Side-chain swaps in a minibinder against a bacterial formiminotetrahydrofolate cyclodeaminase

A tryptophan stands out among the many glutamates on the helical site considered here. The target is a bacterial formiminotetrahydrofolate cyclodeaminase, possibly a single domain of it, and the binder has 94 residues. All structures are computer models, and every effect on binding is a prediction drawn from them, not a measurement.

Target sequence: MKLVEKSVVDFIDEVDSASPAPGGGSVSALVGSLGASLSRMVGHLTVNKKKFKGYSEEIQWDFIQRFEELYNIKSELNVLVDRDTEAFNYVMAAFKLPKETEEEKAARNAAIEEATYKAIDVPMVIGELSYRGLELIEYFVEYGNKNAITDLGVSALLLASALEGAILNVKINLPGISDEEYVETTKKKCVELLEGGLEIKKRVLEGVETNL

Starting binder sequence: DDRDFDHDRLRDFLRRDIGFDDRFLRRFDRYYFYYRDKRDDNPMIYFARFINRFFFEVRRYLRYLGGDRFDGDLYRYLRDNFYRKARDFYFRHR

Modelled complex:
């Protein structure tokens, strides 16, 4: 059974266990998906309203495109809940490979590093999608249905939390990578995503406060 | 002009503006056929939804076939280019 097919309680209980997975990466993906869903709720409460239909076609398009892109973000983040745990399991499987001969040790080390790249890729996607989510919802502050402004605020909090949680999960895996250029490039990307994402979060929450 | 975004126009957009080859256009044909009965009364919502869901399908298909590591710069470039061209196409043909 996939993690995303569990009841909310059963998923929570799976996290609350001695098992090393699902962990912070899977939780970050779920948190990001819930964040995107709250902004989509704002979209559902906006696009059919008379006030929204009175905006220019350009504003309507820019809102509706964001509304629809958030569906893709939600859907991909749901997949990544399970992909994060699967990537962890690949790392564990690589550590269990034979290590009796020098040839086996070399193959094992290569397999561990390849699995570690996959364990980095998943949270990188979670982070990128969470960041994109923040970019998209900023437009909802101005043009979204104000009756749901607090749900937009919670959306920003969750997307930023997913972003930061994803970045932590990237960083914890970087020591396993021998390619120094990849490591340095990835660290730079993490800084850019975090700094940019927290700035967007701040602006969204300021707009939410103005509308309380 | 109140025009529907029919199969031929969407296919031409994907071939000419986006640059999809025949492999992806055949995938579009199956996708269009499957989703044509899911039209929204708002043509802007319908087009945005259709294009977003197709882009998601193409990305998922490419990931399934490829073993390449995630490239965030390429993702952002393809995404932004695709959505910019979709916006231009919508306003050109609405």
């Amino acid at each position: 059974m996939k993690l995303v097919e569990k009841s909310v309680v059963d998923f929570i209980d799976e996290v609350d266990s001695a098992s090393p997975a699902p962990g912070g990466g899977s939780v970050s993906a779920l948190v990001g998906s819930l964040g995107a869903s709250l902004s989509r709720m704002v979209g559902h409460l906006t696009v059919n309203k008379k006030k929204f239909k009175g905006y220019s076609e350009e504003i309507q398009w820019d809102f509706i495109q964001r509304f629809e892109e958030l569906y893709n973000i939600k859907s991909e983040l749901n997949v990544l809940v399970d992909r994060d745990t699967e990537a962890f399991n690949y790392v564990m499987a690589a550590f269990k490979l034979p290590k009796e001969t020098e040839e086996e040790k070399a193959a094992r080390n290569a397999a561990i590093e390849e699995a570690t790249y996959k364990a980095i890729d998943v949270p990188m996607v979670i982070g990128e999608l969470s960041y994109r989510g923040l970019e998209l919802i900023e437009y909802f502050v101005e043009y979204g249905n104000k009756n749901a402004i607090t749900d937009l605020g919670v959306s920003a909090l969750l997307l930023a939390s997913a972003l930061e949680g994803a970045i932590l999960n990237v960083k914890i895996n970087l020591p396993g990578i021998s390619d120094e250029e990849y490591v340095e490039t990835t660290k730079k990307k993490c800084v850019e995503l975090l700094e940019g994402g927290l700035e967007i979060k701040k602006r969204v929450l300021e707009g939410v406060e103005t509308n309380l | 002009d109140d025009r529907d975004f029919d199969h031929d126009r969407l296919r031409d957009f994907l071939r000419r503006d986006i640059g999809f080859d025949d492999r992806f256009l055949r995938r579009f044909d199956r996708y269009y056929f499957y989703y044509r009965d899911k039209r929204d009364d708002n043509p802007m919502i319908y087009f945005a939804r259709f294009i977003n869901r197709f882009f998601f399908e193409v990305r998922r298909y490419l990931r399934y076939l490829g073993g390449d590591r995630f490239d965030g710069d390429l993702y952002r470039y393809l995404r932004d280019n695709f959505y910019r061209k979709a916006r231009d196409f919508y306003f050109r043909h609405r």

Each step is compared with the template, the best design up to that point. Swaps are always in the binder, and the residues they contact are the target's.

Step 1. R79→K + Y83→M + R87→L alters the binder's fourth helix. R79 lies against the like-charged target R132, Y83 rests on Q65 and E69, and R87 covers W61 while forming a salt bridge with D62. The modelled interaction gets much weaker, and the template stays. The variant has no reliable pose, so its contacts are unknown. Leucine cannot make the salt bridge, which may contribute.

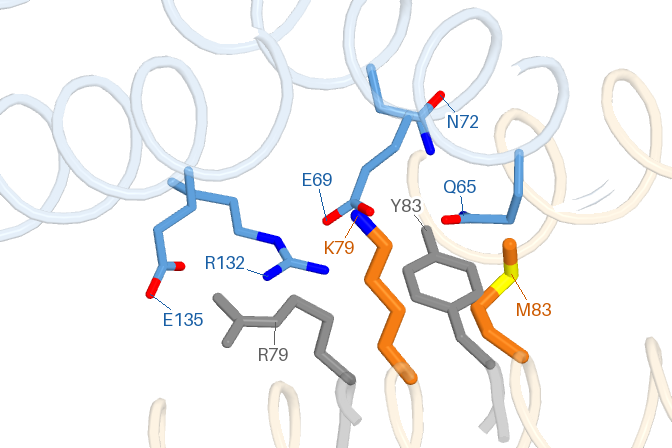
Y83→M and R79→K, laid onto the earlier pose near target Q65, E69 and R132, with old side chains gray, new ones orange and target residues blue. Throughout, dashed lines are the polar contacts of just the one model drawn; the text follows the consensus of the predictions, so the two can differ.

Step 2. In Y75→M + R79→K + A86→Y, binder Y75 only grazes target L129, R79 adjoins R132, and A86 just reaches W61. The result is a far weaker modelled interaction, and the swaps are dropped. Again the binder cannot be placed with confidence. R79→K is shared with step 1, but its companions make blame uncertain.

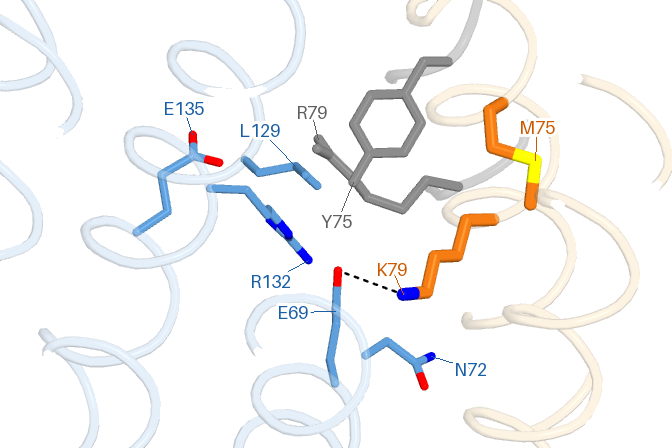
R79→K and Y75→M near target E69, L129 and R132.

Step 3. I45→L + F47→M + F70→A changes two third-helix residues, which touch target I64 and W61 respectively, and a loop phenylalanine. F70 lies across D121, M124, V125 and E128, with a backbone hydrogen bond to D121. The modelled interaction weakens greatly, leaving the template in place. L45 and M47 keep their partners, but A70 holds nothing, and nearby salt bridges to target E128 and K189 disappear. Losing the ring probably loosens this end of the interface.

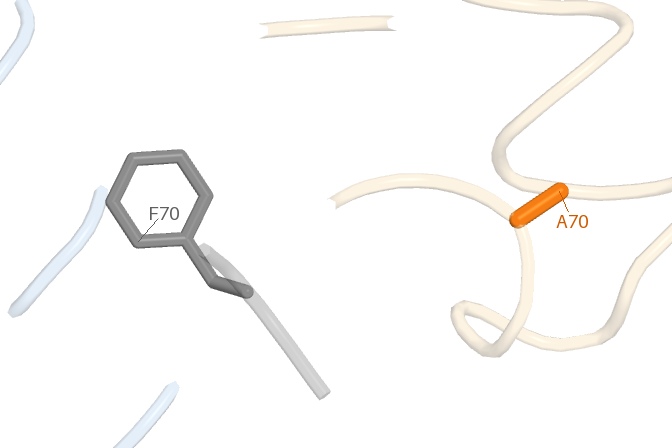
F70→A, with the old binder laid onto the new pose and no target residue close enough to draw.

Step 4. F47→K + A48→F + F70→L + Y83→M replaces two residues on target W61, the loop ring on the patch around V125, and the tyrosine on Q65 and E69. A much weaker modelled interaction rules the set out. No dependable pose emerges, although removing three aromatic contacts at once is a plausible cause.

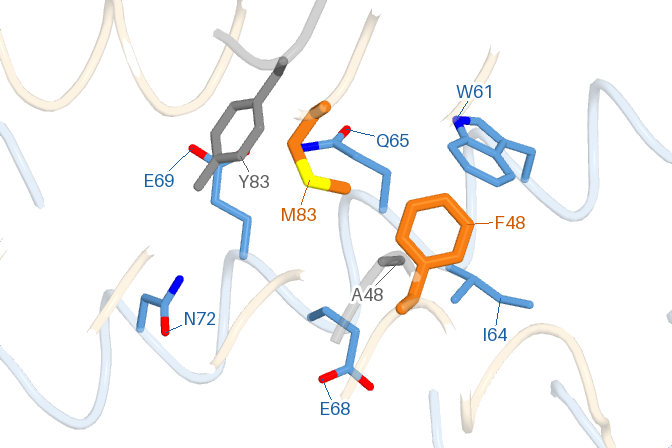
A48→F and Y83→M near target W61, I64, Q65 and E69.

Step 5. The swaps are I45→L + A48→I + G72→W + A86→M. Binder I45 touches target I64 and A48 touches W61, while G72 and A86 only brush E128 and W61. The modelled interaction gets stronger, and this design becomes the template. I48 spans W61, I64, Q65 and E68, and W72 reaches E128, K189 and L193. L45 shifts to E68, while M86 stays marginal. The larger side chains at 48 and 72 likely cover surface that alanine and glycine leave open, though neither is tested alone.

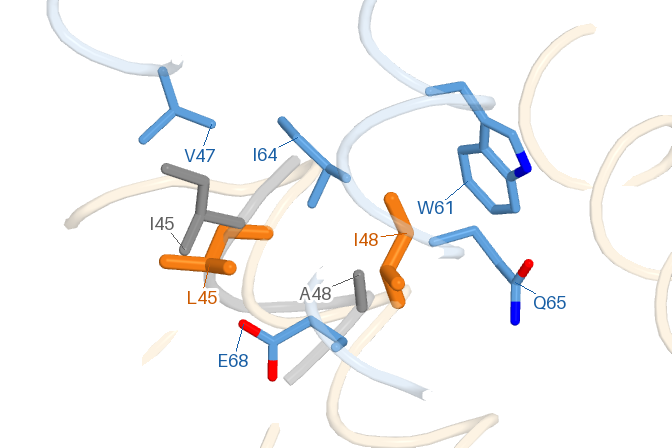
A48→I and I45→L near target W61, I64, Q65 and E68.

Step 6. In N52→S + F56→H + L78→F, binder N52 hydrogen-bonds to target Q65 and rests on E68 and E69. F56 lies on N72, I73 and L129, and L78 has no lasting contact. With a stronger modelled interaction, the variant takes over as template. S52 makes a backbone hydrogen bond with target N72, H56 sits on N72 and hydrogen-bonds to E76, and F78 remains off the interface. Small or polar side chains may suit this polar middle stretch.

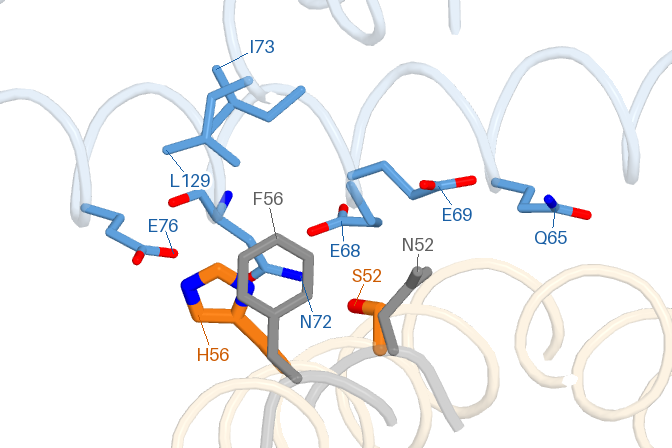
F56→H and N52→S near target Q65, E69, N72 and E76.

Step 7. F50→M + D68→R + D88→E involves two residues without steady target contacts and a loop aspartate that skims target Y117 and Y182. The modelled interaction strengthens, and all three swaps are carried forward. Binder R68 forms a salt bridge with E114 and lies against Y117, whereas M50 and E88 make no lasting contact. Reversing the charge near a glutamate is the likeliest explanation, though indirect effects of the other swaps remain possible.

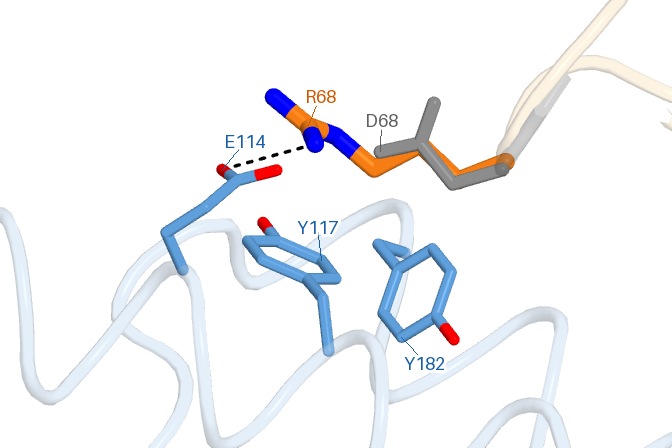
D68→R near target E114, Y117 and Y182.

Step 8. For R60→I + Y83→F + F91→L, the old arginine touches target E76 close to target R83, the tyrosine covers Q65 and E69, and the phenylalanine meets E57 and W61. The modelled interaction is essentially unchanged, so the template is retained. I60 and L91 barely reach the target, while F83 keeps Q65. The lost contacts may be dispensable, or offset by relief of the repulsion between arginines.

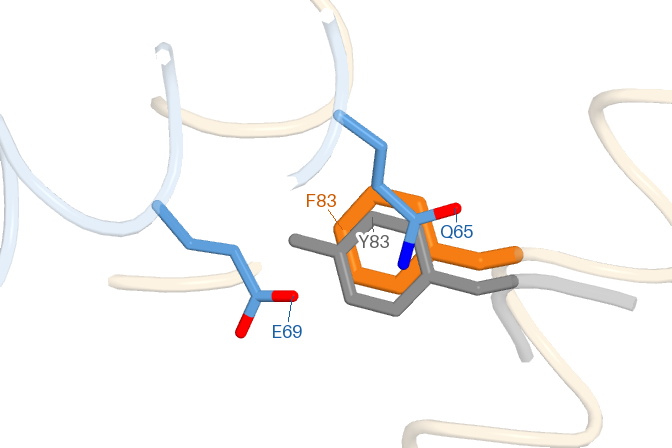
Y83→F beside target Q65 and E69.

Step 9. R3→F + K38→D + Y75→R changes three binder residues that have no steady contact in the template. The modelled interaction gets weaker, and none is kept. R75 gains a salt bridge with target E128, but binder I51 leaves W61 and W72 trades V125 for K189. The contacts offer no clear cause, and the distant swaps could act through the binder's fold.

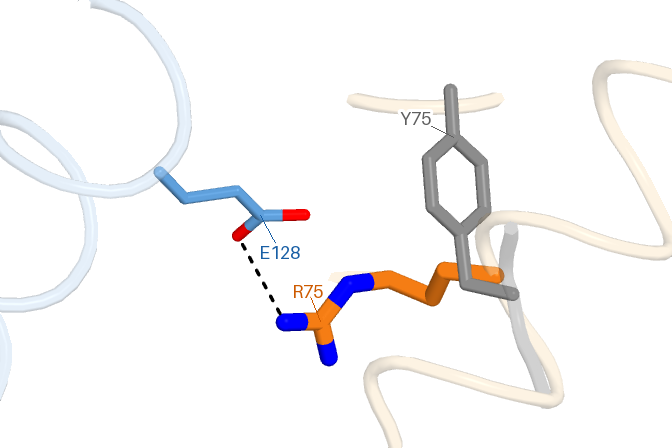
Y75→R beside target E128.

Step 10. R49→E + R53→I + R59→T + R79→Q removes four arginines. R49 and R53 form salt bridges with target E68, and R53 also hydrogen-bonds to its backbone and to N72 while resting on Y71. R59 pairs with E76, and R79 adjoins R132. The template stands, as the modelled interaction weakens. E49 now faces a like charge, I53 hardly touches the target, and T59 loses contact. Q79 gains a hydrogen bond to E69, apparently too little to offset the disruption around E68.

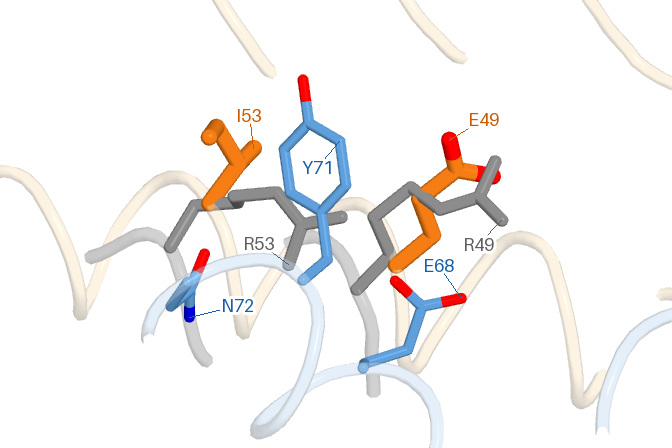
R53→I and R49→E near target E68, Y71 and N72.

Step 11. In M44→I + S52→Y + Y90→L + R94→K, binder M44 stretches over target E57, Q60, W61 and I64. S52 has its backbone bond to N72, Y90 lies on W61, and R94 pairs with E57. The modelled interaction is far weaker, and the variant is set aside. With no trustworthy pose, crowding by Y52 and poorer coverage of W61 are only conjectures.

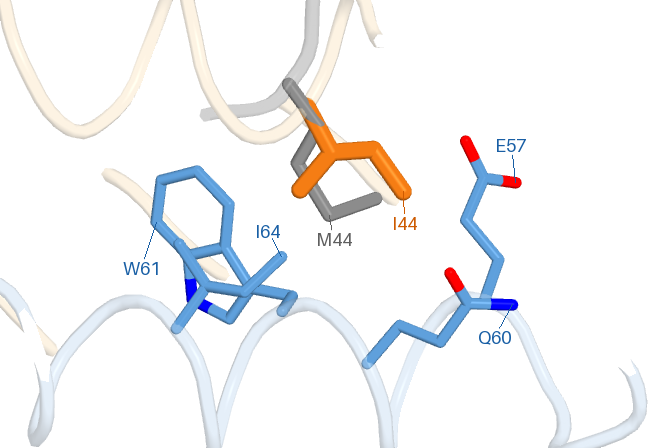
M44→I near target E57, Q60, W61 and I64.

Step 12. Of the residues in F33→R + R59→Q + Y64→R, only R59 holds the target, through its salt bridge with E76. Little changes in the modelled interaction, and the template remains. The new arginines find no steady partner, and Q59 only grazes E76 and L129. Binder R63 switches from D121 to E76, which may compensate.

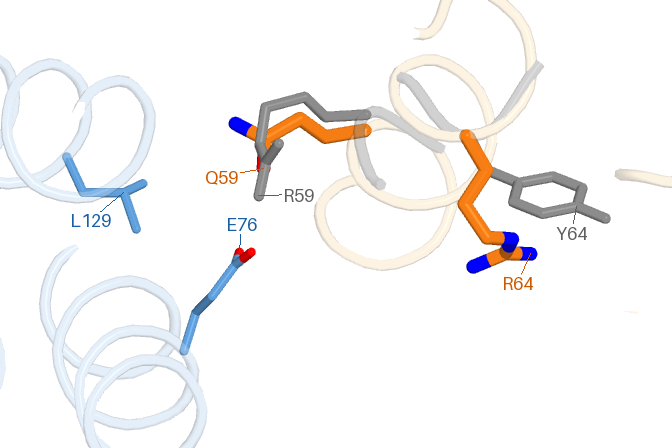
R59→Q and Y64→R near target E76 and L129.

Step 13. R49→K + R76→G + Y83→R + Y90→R replaces the arginines paired with target E68 and E128, and the tyrosines on Q65 and E69 and on W61. The modelled interaction becomes much weaker, so the swaps are discarded. K49 touches E68 without a salt bridge, G76 touches nothing, and binder R53 loses its hydrogen bonds. The new arginines at 83 and 90 pair with target D62 and E57, but these bridges seem unable to replace what is lost. Glycine may also destabilize the fourth helix.

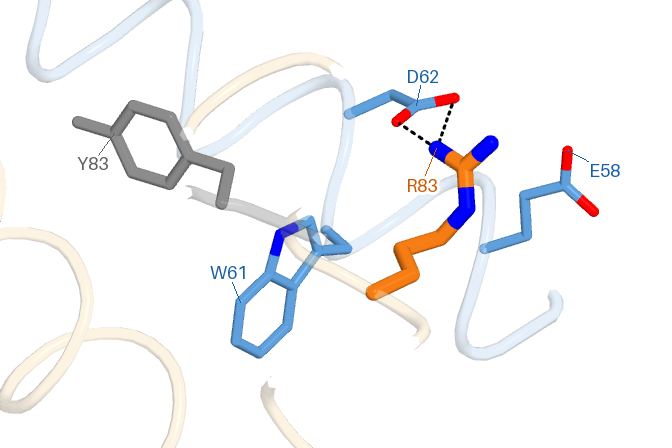
Y83→R near target E58, W61 and D62, with the old binder laid onto the new pose.

Step 14. In H7→R + I48→V + H56→N, binder H7 is off the interface, I48 spans target W61, I64, Q65 and E68, and H56 engages N72 and E76. The modelled interaction holds about level, and the template is unchanged. R7 stays out of contact, V48 keeps every partner of isoleucine, and N56 preserves the hydrogen bond to E76. Both interface swaps appear to conserve the chemistry that matters.

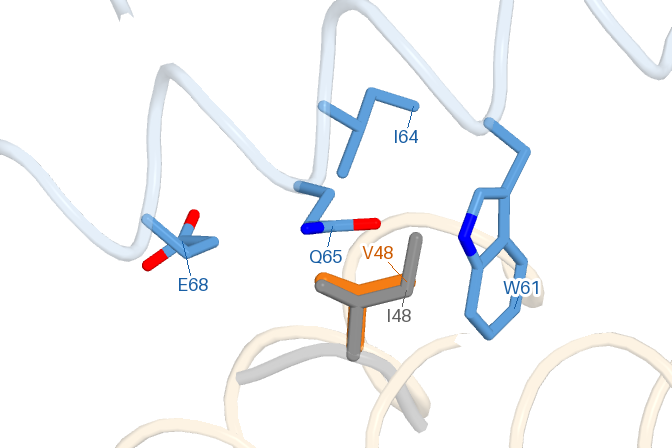
I48→V near target W61, I64, Q65 and E68.

Step 15. I48→F + R68→I + W72→D + F91→Q affects both ends of the interface. I48 and F91 flank target W61, R68 meets E114 and Y117, and W72 covers V125 and E128. A weaker modelled interaction keeps the template in place. The pose shifts, I68 and D72 lose contact, and F48 retains only W61 and I64. Q91 still meets W61, but binder F47 and I51 leave it. The ring at 48 may be too bulky, although the losses at 68 and 72 could equally be responsible.

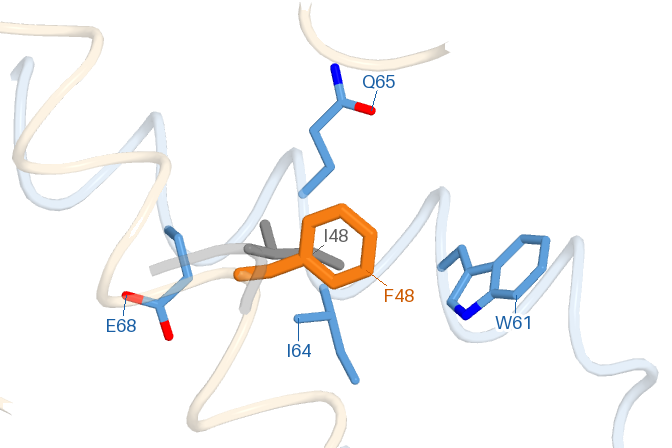
I48→F near target W61, I64, Q65 and E68.

Step 16. M44→L + I48→A + R68→D + M86→A restores three starting residues and changes the methionine that runs from target E57 to I64. I48 has its broad contact around W61, R68 pairs with E114, and M86 skims W61. The modelled interaction gets weaker, and the set is not adopted. L44 loses E57, A48 reaches only W61, and D68 touches Y117 without a salt bridge. This supports the readings of steps 5 and 7 without separating them.

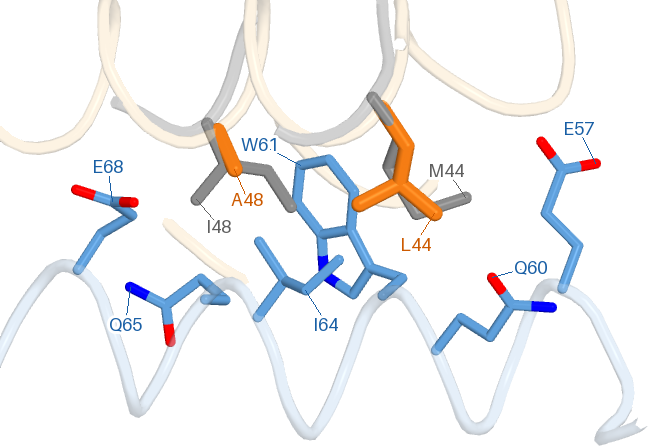
M44→L and I48→A near target E57, Q60, W61 and I64.

Step 17. R68→K + R76→Y + R87→K exchanges arginines paired with target E114, E128 and D62, respectively. There is no appreciable change in the modelled interaction, so the template continues. Both lysines keep their salt bridges, and K87 adds one to E58. Y76 lies on E128 and hydrogen-bonds to K189. Positive charge seems sufficient at 68 and 87, while tyrosine offers another way to engage the target from 76.

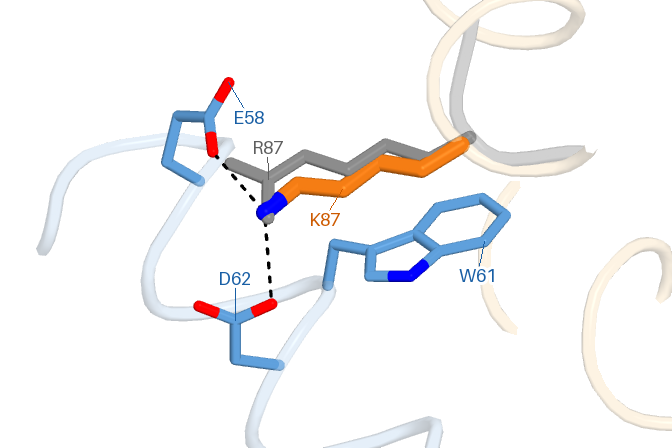
R87→K near target E58, W61 and D62.

Step 18. In R53→Q + D73→Q + R76→E + R79→K, binder R53 engages target E68, Y71 and N72. D73 pairs with K189, R76 pairs with E128, and R79 adjoins R132. The modelled interaction weakens, and the template is kept. Q53 barely meets Y71 and N72, the new residues at 73 and 76 lose contact, and K79 still faces R132. The missing salt bridges and hydrogen bonds are the probable cause.

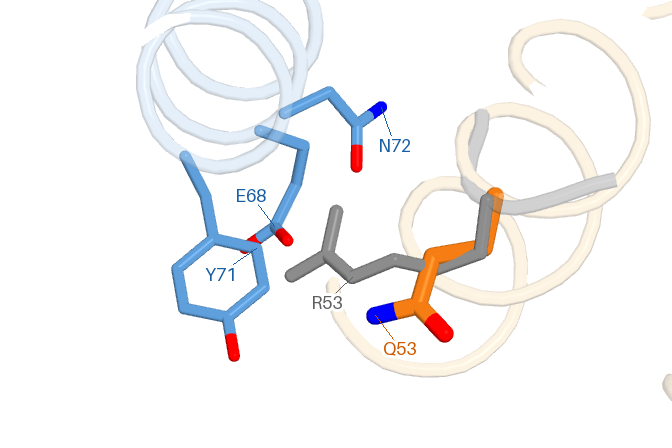
R53→Q near target E68, Y71 and N72.

The best design is the template from step 7, combining the swaps of steps 5, 6 and 7. Its interface is confidently modelled, and its predicted interaction is far stronger than that of the starting binder.

Final binder sequence: DDRDFDHDRLRDFLRRDIGFDDRFLRRFDRYYFYYRDKRDDNPMLYFIRMISRFFHEVRRYLRYLGGRRFDWDLYRYFRDNFYRKMREFYFRHR

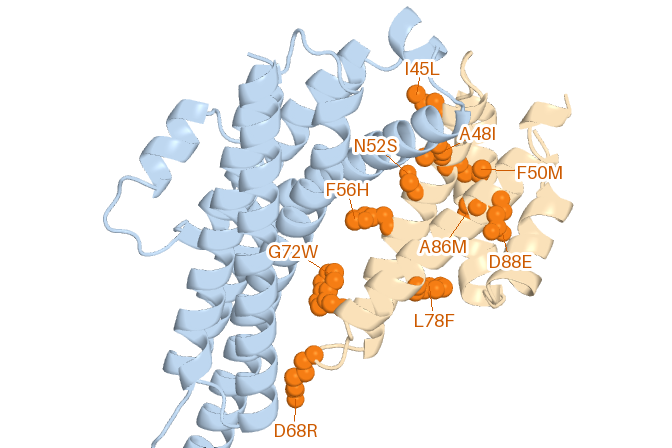
The final complex, with the target pale blue, the binder pale orange and side chains that differ from the start as orange spheres.

The predictions favor a largely hydrophobic surround for target W61 and I64, supplied by binder M44, L45, F47, I48, I51, Y90 and F91. Position 48 appears to suit a medium, branched side chain, isoleucine or valine. Across the polar middle, they favor serine at 52, a hydrogen-bond donor such as histidine or asparagine at 56, and arginines at 49 and 53 facing target E68. An aromatic ring at 83 covers target Q65.

Toward the edges, the favored designs have a positive charge at 68 for target E114 and at 87 for D62, tryptophan at 72 over V125 and E128, and arginine or tyrosine at 76. The models argue against alanine or phenylalanine at 48, an acid opposite target E68, and stripping the arginine from 53. Replacing F70 or R79 also accompanies weaker predictions, although the final contacts explain neither preference. Because every step combines swaps, these preferences remain inferences, and extra salt bridges alone do not ensure a stronger modelled interaction.